Design review of a nanobody against a Burkholderiales DUF4352 domain-containing protein

Target sequence: MALAGLLMVAAPWVVWAQTNPAAAAEQSSSEQGVTVKVSAKSIGVAGSPWEFAVVLDTHSADLSDDLVQSATLTTDDGRTFKPTGWVGAPPGGHHREGVLAFDVPAPRPAAVELRIHRPGESAPRSFRWQL

Starting nanobody (VHH, 121 residues): QVQLVESGGGLVQAGGSLRLSCAASGFTSTISIAAWYRQAPGKEREWVAAIIKSDDSTRYADSVKGRFTISRDNAKNTVYLQMNSLKPEDTAVYYCNVLARRSTGRTGQYWGQGTQVTVSA

Here is the predicted structure of the unmutated complex.
Amino acid sequence: MALAGLLMVAAPWVVWAQTNPAAAAEQSSSEQGVTVKVSAKSIGVAGSPWEFAVVLDTHSADLSDDLVQSATLTTDDGRTFKPTGWVGAPPGGHHREGVLAFDVPAPRPAAVELRIHRPGESAPRSFRWQL
Amino acid sequence: QVQLVESGGGLVQAGGSLRLSCAASGFTSTISIAAWYRQAPGKEREWVAAIIKSDDSTRYADSVKGRFTISRDNAKNTVYLQMNSLKPEDTAVYYCNVLARRSTGRTGQYWGQGTQVTVSA
Repeated sequence: MALAGLLMVAAPWVVWAQTNPAAAAEQSSSEQGVTVKVSAKSIGVAGSPWEFAVVLDTHSADLSDDLVQSATLTTDDGRTFKPTGWVGAPPGGHHREGVLAFDVPAPRPAAVELRIHRPGESAPRSFRWQL
Repeated sequence: QVQLVESGGGLVQAGGSLRLSCAASGFTSTISIAAWYRQAPGKEREWVAAIIKSDDSTRYADSVKGRFTISRDNAKNTVYLQMNSLKPEDTAVYYCNVLARRSTGRTGQYWGQGTQVTVSA
């Protein structure tokens, strides 16, 4: 069924992107006592690093993730990339924030998915953007 | 090649201020993300602050929030850390870290050799 009524109604966390640049609203995943928030800071431009700001918060666990190892960026055209780096808080503690960077060569994909497979979780956390 | 030179460290009394600089030389790449880390004797290196070139947004470790400010000067290809209200527990070697694109088109992370900051009671 198509969107009922006016097209100005969207899900609370879905970005309305009619004139949007590559920057996007924060996406959030709260599971197993750990909240992961991701914002795309600079994506979609060939020849520039693609940057995702990542925040991890918990009240009860130790944030032990090695994000260069646990994160993967996949594209709608079937390519998969690992981060070229993480600039931010190292593993440990109850709050971590930083930036994941990726090199994504041409051709420019239409969509990307950032997957973060946290230690001890059976499925990765998934965050998606249309370009 | 990108080379990073930190400066501005030294000895300061508690409550004082220092400004650290990290200059990139060579001008063959541009800084994409810049950060400061620190390492006290016998401890693991800890992240302090980062600045993202694309939107100038900043991030800080909880232990320095409200006291330290990261900034940059594009014309000089230099990143700064203004450290105010310094405490003895801020004593460490401070390292500059940048994510930058090399002339080969690859993005890499680069580290400086560090500058000592000592905060006395």

The site on this DUF4352 protein is a face of strands with adjoining loops. Target Val87 and Val99 offer a hydrophobic patch, while target Lys41, Glu51, Glu97 and Asp103 supply charges. The starting nanobody covers the valines with Ile33, Ile52 and Leu99, and rests framework Trp47 against target Gly88, Ala89 and Glu97. Its Asp55, Arg59 and Arg101 form salt bridges with target Lys41, Glu97 and Asp103, respectively.

Every structure and binding outcome here comes from prediction, not measurement. Numbering is sequential along each chain and follows no antibody scheme. All changes are to the binder, and each trial is built on and compared with the template, the best design so far.

1. For Ser32 to Pro, in CDR1, the model expects binding to hold. Serine hydrogen-bonds to target Glu51, whereas proline has no hydroxyl and leans against target Pro49. The nonpolar contact may roughly repay the lost bond. The template keeps serine.

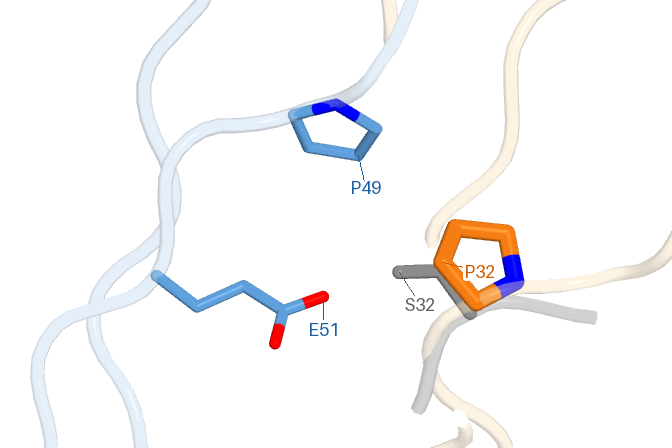
Ser32 to Pro near target Pro49 and Glu51, with the old side chain in gray, the new one in orange and target residues in blue. In every panel, a dashed line is a polar contact in that particular model; the text counts only contacts that most of the models share.

2. Predicted binding strength for the Asp55 to Glu variant, in CDR2, seems lower than for the template. Aspartate forms a salt bridge with target Lys41, and the variant cannot be placed reliably on the target. Since the charge is preserved, glutamate's extra length or flexibility is a plausible cause. Asp55 stays.

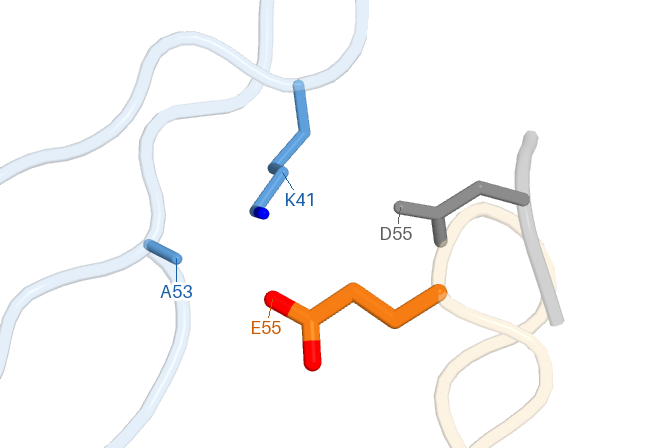
Asp55 to Glu, with target Lys41 and Ala53.

3. Incorporating Asp55 to Asn in CDR2, with Thr107 to Phe and Gln109 to Leu in CDR3, is predicted to reduce affinity. In the template, Asp55 pairs with target Lys41, Thr107 touches target Pro49 and hydrogen-bonds to target Asp103, and Gln109 bonds to the backbone of target Trp86. The replacements remove the charge or polar groups involved, which may explain the loss. The variant's pose is uncertain, and no single change can be blamed. None is kept.

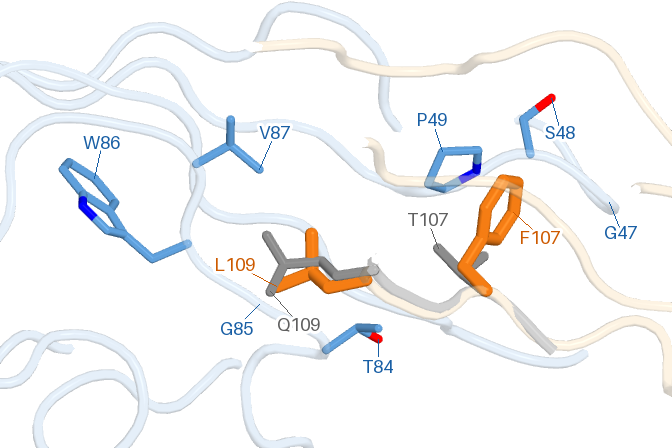
Thr107 to Phe and Gln109 to Leu, with target Gly47 through Pro49 and Thr84 through Val87.

4. Against the template, the combination of Ile52 to Trp and Ser54 to Trp in CDR2 with Arg101 to Gln in CDR3 is predicted to lose on binding. Beforehand, Ile52 lies against target Val99, Ser54 bonds to target Glu51, and Arg101 engages target Gly47, Ser48 and Asp103. No dependable complex emerges afterward. The tryptophans may crowd CDR2, and glutamine cannot form arginine's salt bridge, but these effects are not separated. The template stands.

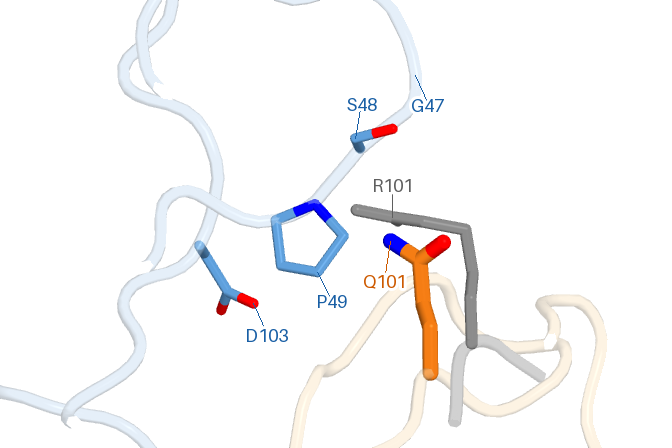
Arg101 to Gln, with target Gly47, Ser48, Pro49 and Asp103.

5. For the Ser54 to Lys variant, we'd expect binding to be much weaker than the template's. Serine's hydrogen-bond partner, target Glu51, might seem a natural match for lysine, but target Lys41 is also close. Repulsion there could contribute, although the variant has no trustworthy pose in which to check this. The change is dropped.

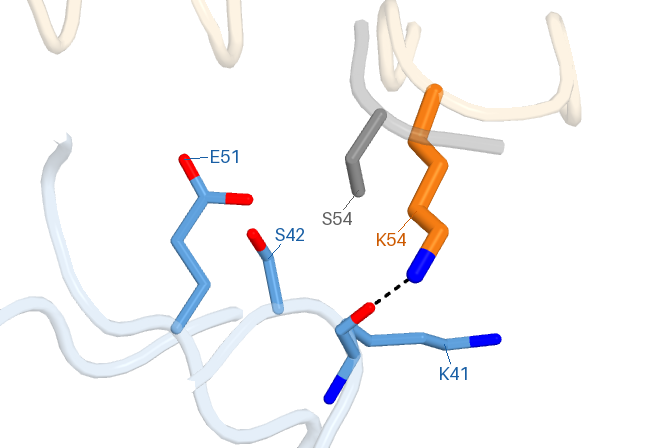
Ser54 to Lys, with target Lys41, Ser42 and Glu51.

6. This trial evaluates Ile33 to Val, in CDR1. The binder is predicted to bind more strongly than the template. Both side chains sit against target Val87 and Val99, so the contacts alone do not explain the gain. Valine is similarly branched and one carbon smaller, and may simply fit more easily. Val33 enters the template.

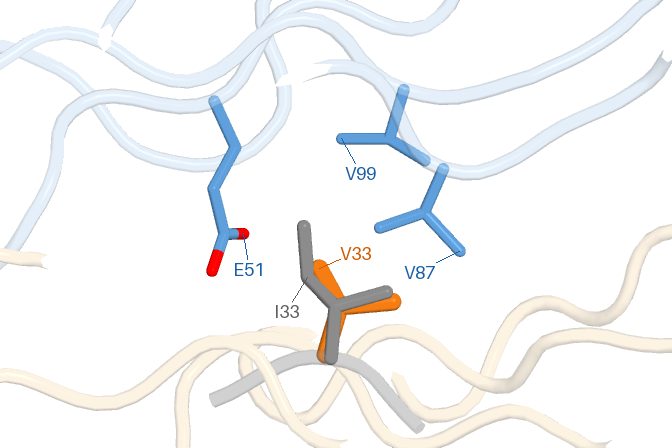
Ile33 to Val, with target Glu51, Val87 and Val99.

7. For Ala35 to Leu, in CDR1, the model expects binding to fall sharply. Alanine only grazes target Val87, and with leucine the binder's placement becomes uncertain. A light contact need not mean an empty pocket: there may be no room here for a larger group, even a hydrophobic one. Ala35 stays.

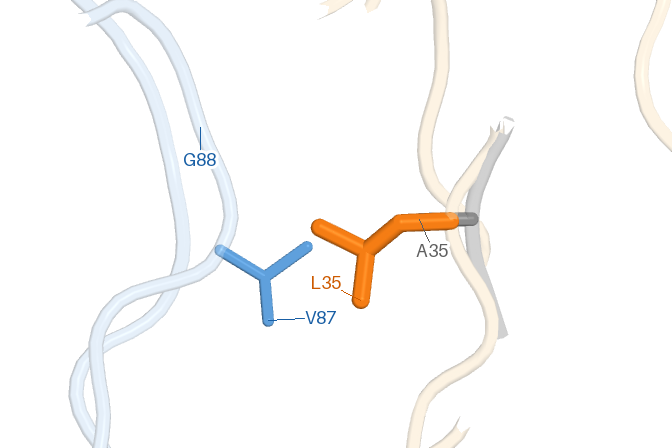
Ala35 to Leu, with the variant laid onto the earlier design's pose beside target Val87 and Gly88.

8. Computed binding strength for the Ser57 to Ile variant, in CDR2, is far lower than for the template. Serine lies just within reach of target Lys41, and the variant yields no reliable pose. A small hydroxyl group probably suits that charged neighbor better than a branched hydrocarbon does. Ser57 is retained.

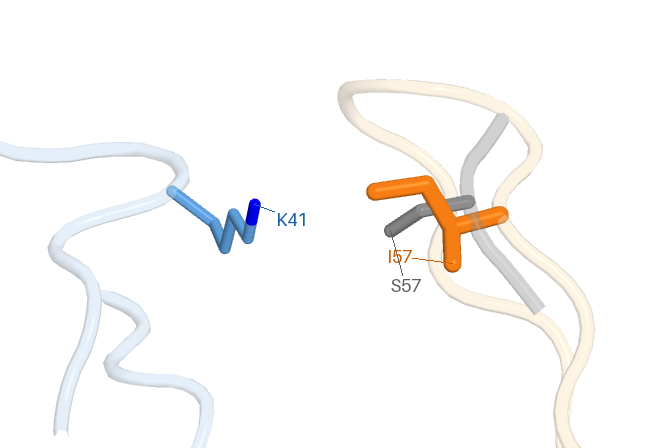
Ser57 to Ile, with target Lys41.

9. Incorporating Ile52 to Phe is predicted to reduce affinity greatly. In the current template, isoleucine contacts both target Lys41 and Val99. Phenylalanine keeps only the valine contact, and a new hydrogen bond from binder Ser57 to target Lys41 does not make up the difference. The larger, flat ring seems a poorer shape for this space. Ile52 stays.

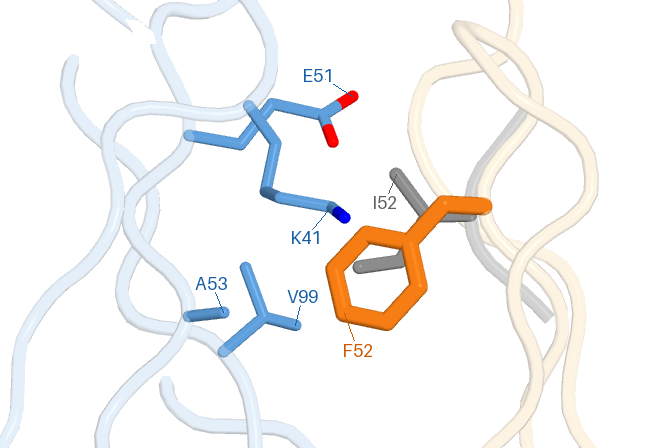
Ile52 to Phe, with target Lys41, Glu51, Ala53 and Val99.

10. Against the template, Arg59 to Tyr, in CDR2, is predicted to win on binding by a wide margin. Arginine forms a salt bridge with target Glu97 but also holds a positive charge near target Lys41. Tyrosine gives up the bridge and lies across target Ala53, Glu97 and Val99. Elsewhere, binder Ser57 gains a hydrogen bond to target Lys41, and the backbone of binder Tyr60 gains one to target Glu97. Relief of repulsion and fuller coverage of the hydrophobic patch probably both help. Tyr59 is carried forward.

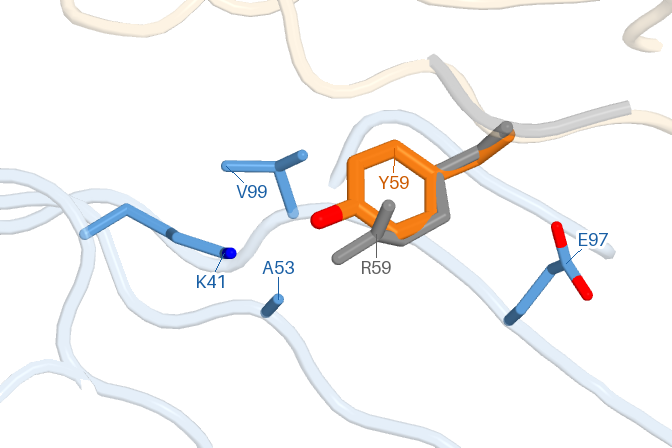
Arg59 to Tyr, with target Lys41, Ala53, Glu97 and Val99.

11. For the Thr30 to Ser variant, in CDR1, we'd expect binding to be on par with the template's. Neither residue makes a lasting contact with the target, so losing a methyl group appears to matter little. The template keeps threonine.

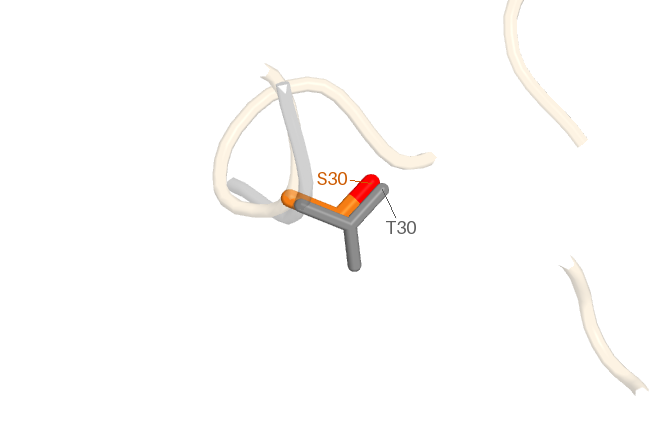
Thr30 to Ser, with no target residue near enough to be drawn.

12. This trial evaluates Thr107 to Lys. The binder is predicted to bind more weakly than the template. Threonine rests against target Pro49 and Thr84 and hydrogen-bonds to target Asp103 through both backbone and side chain. Lysine could in principle pair with that aspartate, yet it makes no persistent target contact. Binder Arg101 picks up contact with target Ser48, apparently too little to replace threonine's close fit. Thr107 stays.

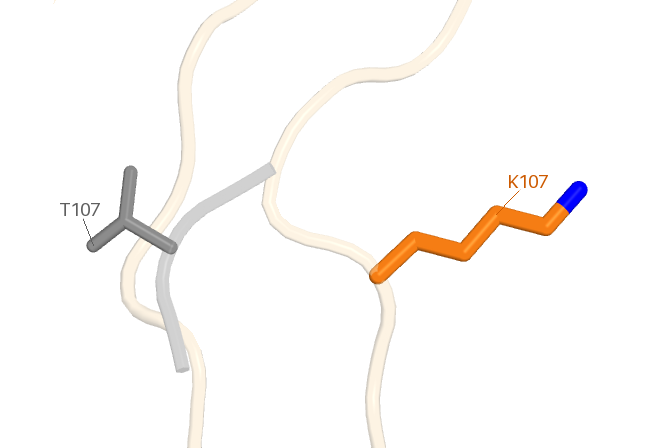
Thr107 to Lys, with the old binder laid onto the new pose and no target residue near enough to be drawn.

13. For Ala34 to Met in CDR1, Ser54 to Tyr in CDR2 and Ala100 to Ser in CDR3 together, the model expects binding to rise. Ser54 by now only brushes target Lys41, Ser42 and Glu51, whereas tyrosine settles against the first two. Binder positions 34 and 100 have no sustained target contact before or after. Added ring packing is a possible explanation, but the other changes could shape the loops from within, so credit cannot be assigned. All three join the template.

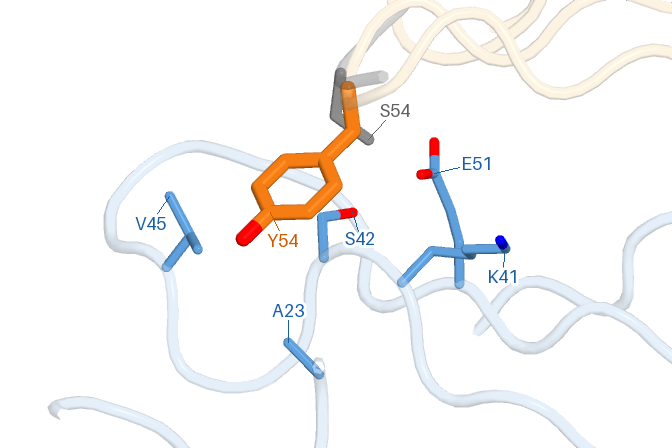
Ser54 to Tyr, with target Ala23, Lys41, Ser42, Val45 and Glu51.

14. Predicted binding strength for the variant combining Ile52 to Trp, Tyr54 to Asn and Thr58 to Val, all in CDR2, is much lower than for the template. Before the changes, Ile52 contacts target Lys41 and Val99, Tyr54 covers target Lys41 and Ser42, and Thr58 skims target Glu97. The new arrangement is unresolved. Excess bulk at position 52 would agree with trials 4 and 9, though either accompanying change could also contribute. The set is discarded.

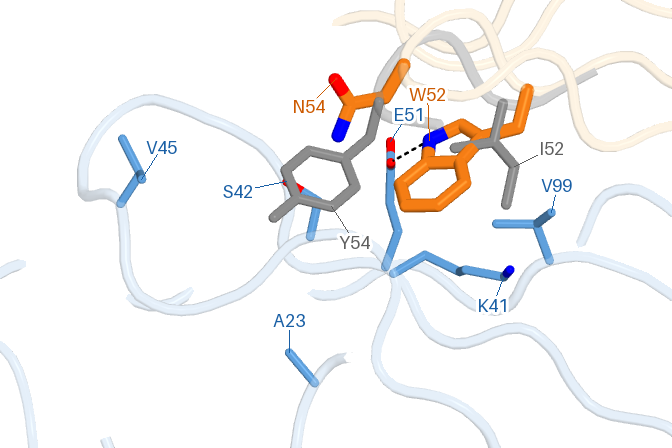
Ile52 to Trp and Tyr54 to Asn, with target residues including Lys41, Ser42, Glu51 and Val99.

15. Incorporating Ser32 to Ile, Ser57 to Arg and Arg101 to Leu, one in each CDR, is predicted to cut affinity steeply. In the template, Ser32 touches target Pro49 and bonds to target Glu51, Ser57 bonds to target Lys41, and Arg101 now has only glancing contact with target Gly47 through Pro49. The variant cannot be positioned with confidence. Losing the hydroxyls and bringing a positive charge toward target Lys41 are plausible costs, though neither is isolated. The template is unchanged.

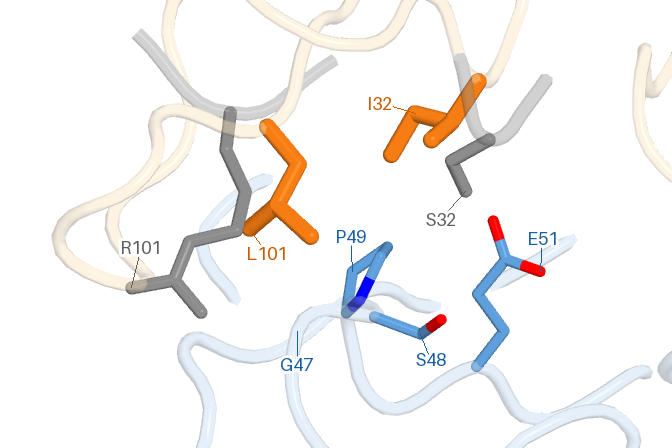
Arg101 to Leu and Ser32 to Ile, with target Gly47, Ser48, Pro49 and Glu51.

16. Against the template, Ala50 to Tyr, in CDR2, is predicted to lose heavily on binding. Alanine scarcely reaches target Val87. Tyrosine contacts target Val87, Gly88, Gly98 and Val99 and bonds to the Gly98 backbone, while binder Tyr37 gains a bond to the backbone of target Gly88. However, binder Tyr59 loses its packing against target Ala53 and Val99, and binder Lys65 loses a salt bridge with target Glu97. The ring seems to make its own contacts at the expense of more valuable ones. Ala50 stays.

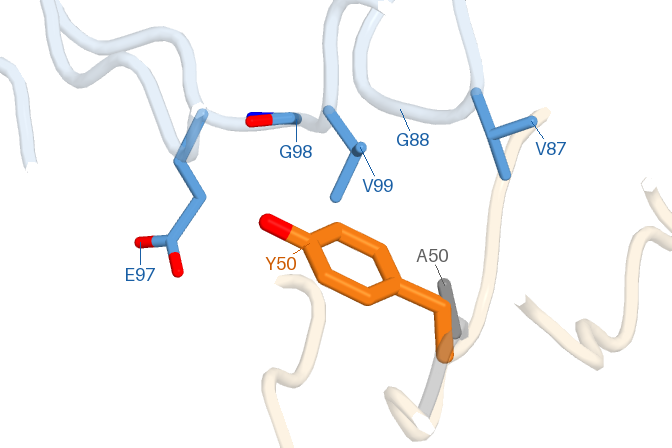
Ala50 to Tyr, with target Val87, Gly88, Glu97, Gly98 and Val99.

The best design overall comes from trial 13 and carries Ile33 to Val, Ala34 to Met, Ser54 to Tyr, Arg59 to Tyr and Ala100 to Ser. Its predicted binding is far better than the starting design's, and its interface is modelled with confidence.

Final sequence: QVQLVESGGGLVQAGGSLRLSCAASGFTSTISVMAWYRQAPGKEREWVAAIIKYDDSTYYADSVKGRFTISRDNAKNTVYLQMNSLKPEDTAVYYCNVLSRRSTGRTGQYWGQGTQVTVSA

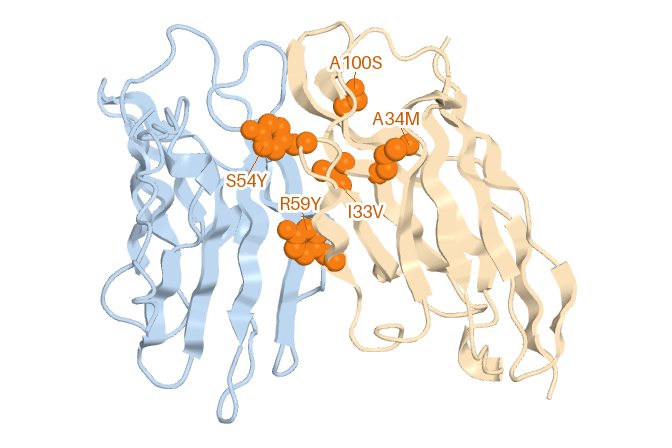
The whole final complex, with the target in pale blue, the binder in pale orange and side chains that differ from the start as orange spheres.

The predictions favor a binder that covers target Val87 and Val99 with modest aliphatic side chains, Val33 and Ile52, alongside a neutral aromatic Tyr59 spanning target Ala53, Glu97 and Val99. Around target Lys41, they favor a short acid at binder position 55 and a small hydroxyl side chain at 57. Binder Tyr54 also fits there, though its support comes only from a combined change.

At the edges, the predictions favor binder Thr107, a short polar residue that bonds to target Asp103, and accept either serine or proline at binder position 32 near target Pro49. The framework also carries part of the modelled interface: Trp47 lies against target Gly88, Ala89 and Glu97, while the Tyr60 backbone, Asp62 and Lys65 between them engage target His95 and Glu97. These framework positions remain untested.

The predictions disfavor positive charge near target Lys41, aromatic bulk at binder position 52, and large replacements for binder Ala35 and Ala50. Overall, they favor side chains that add to the packing over the target's valines without disturbing the neighbors already there.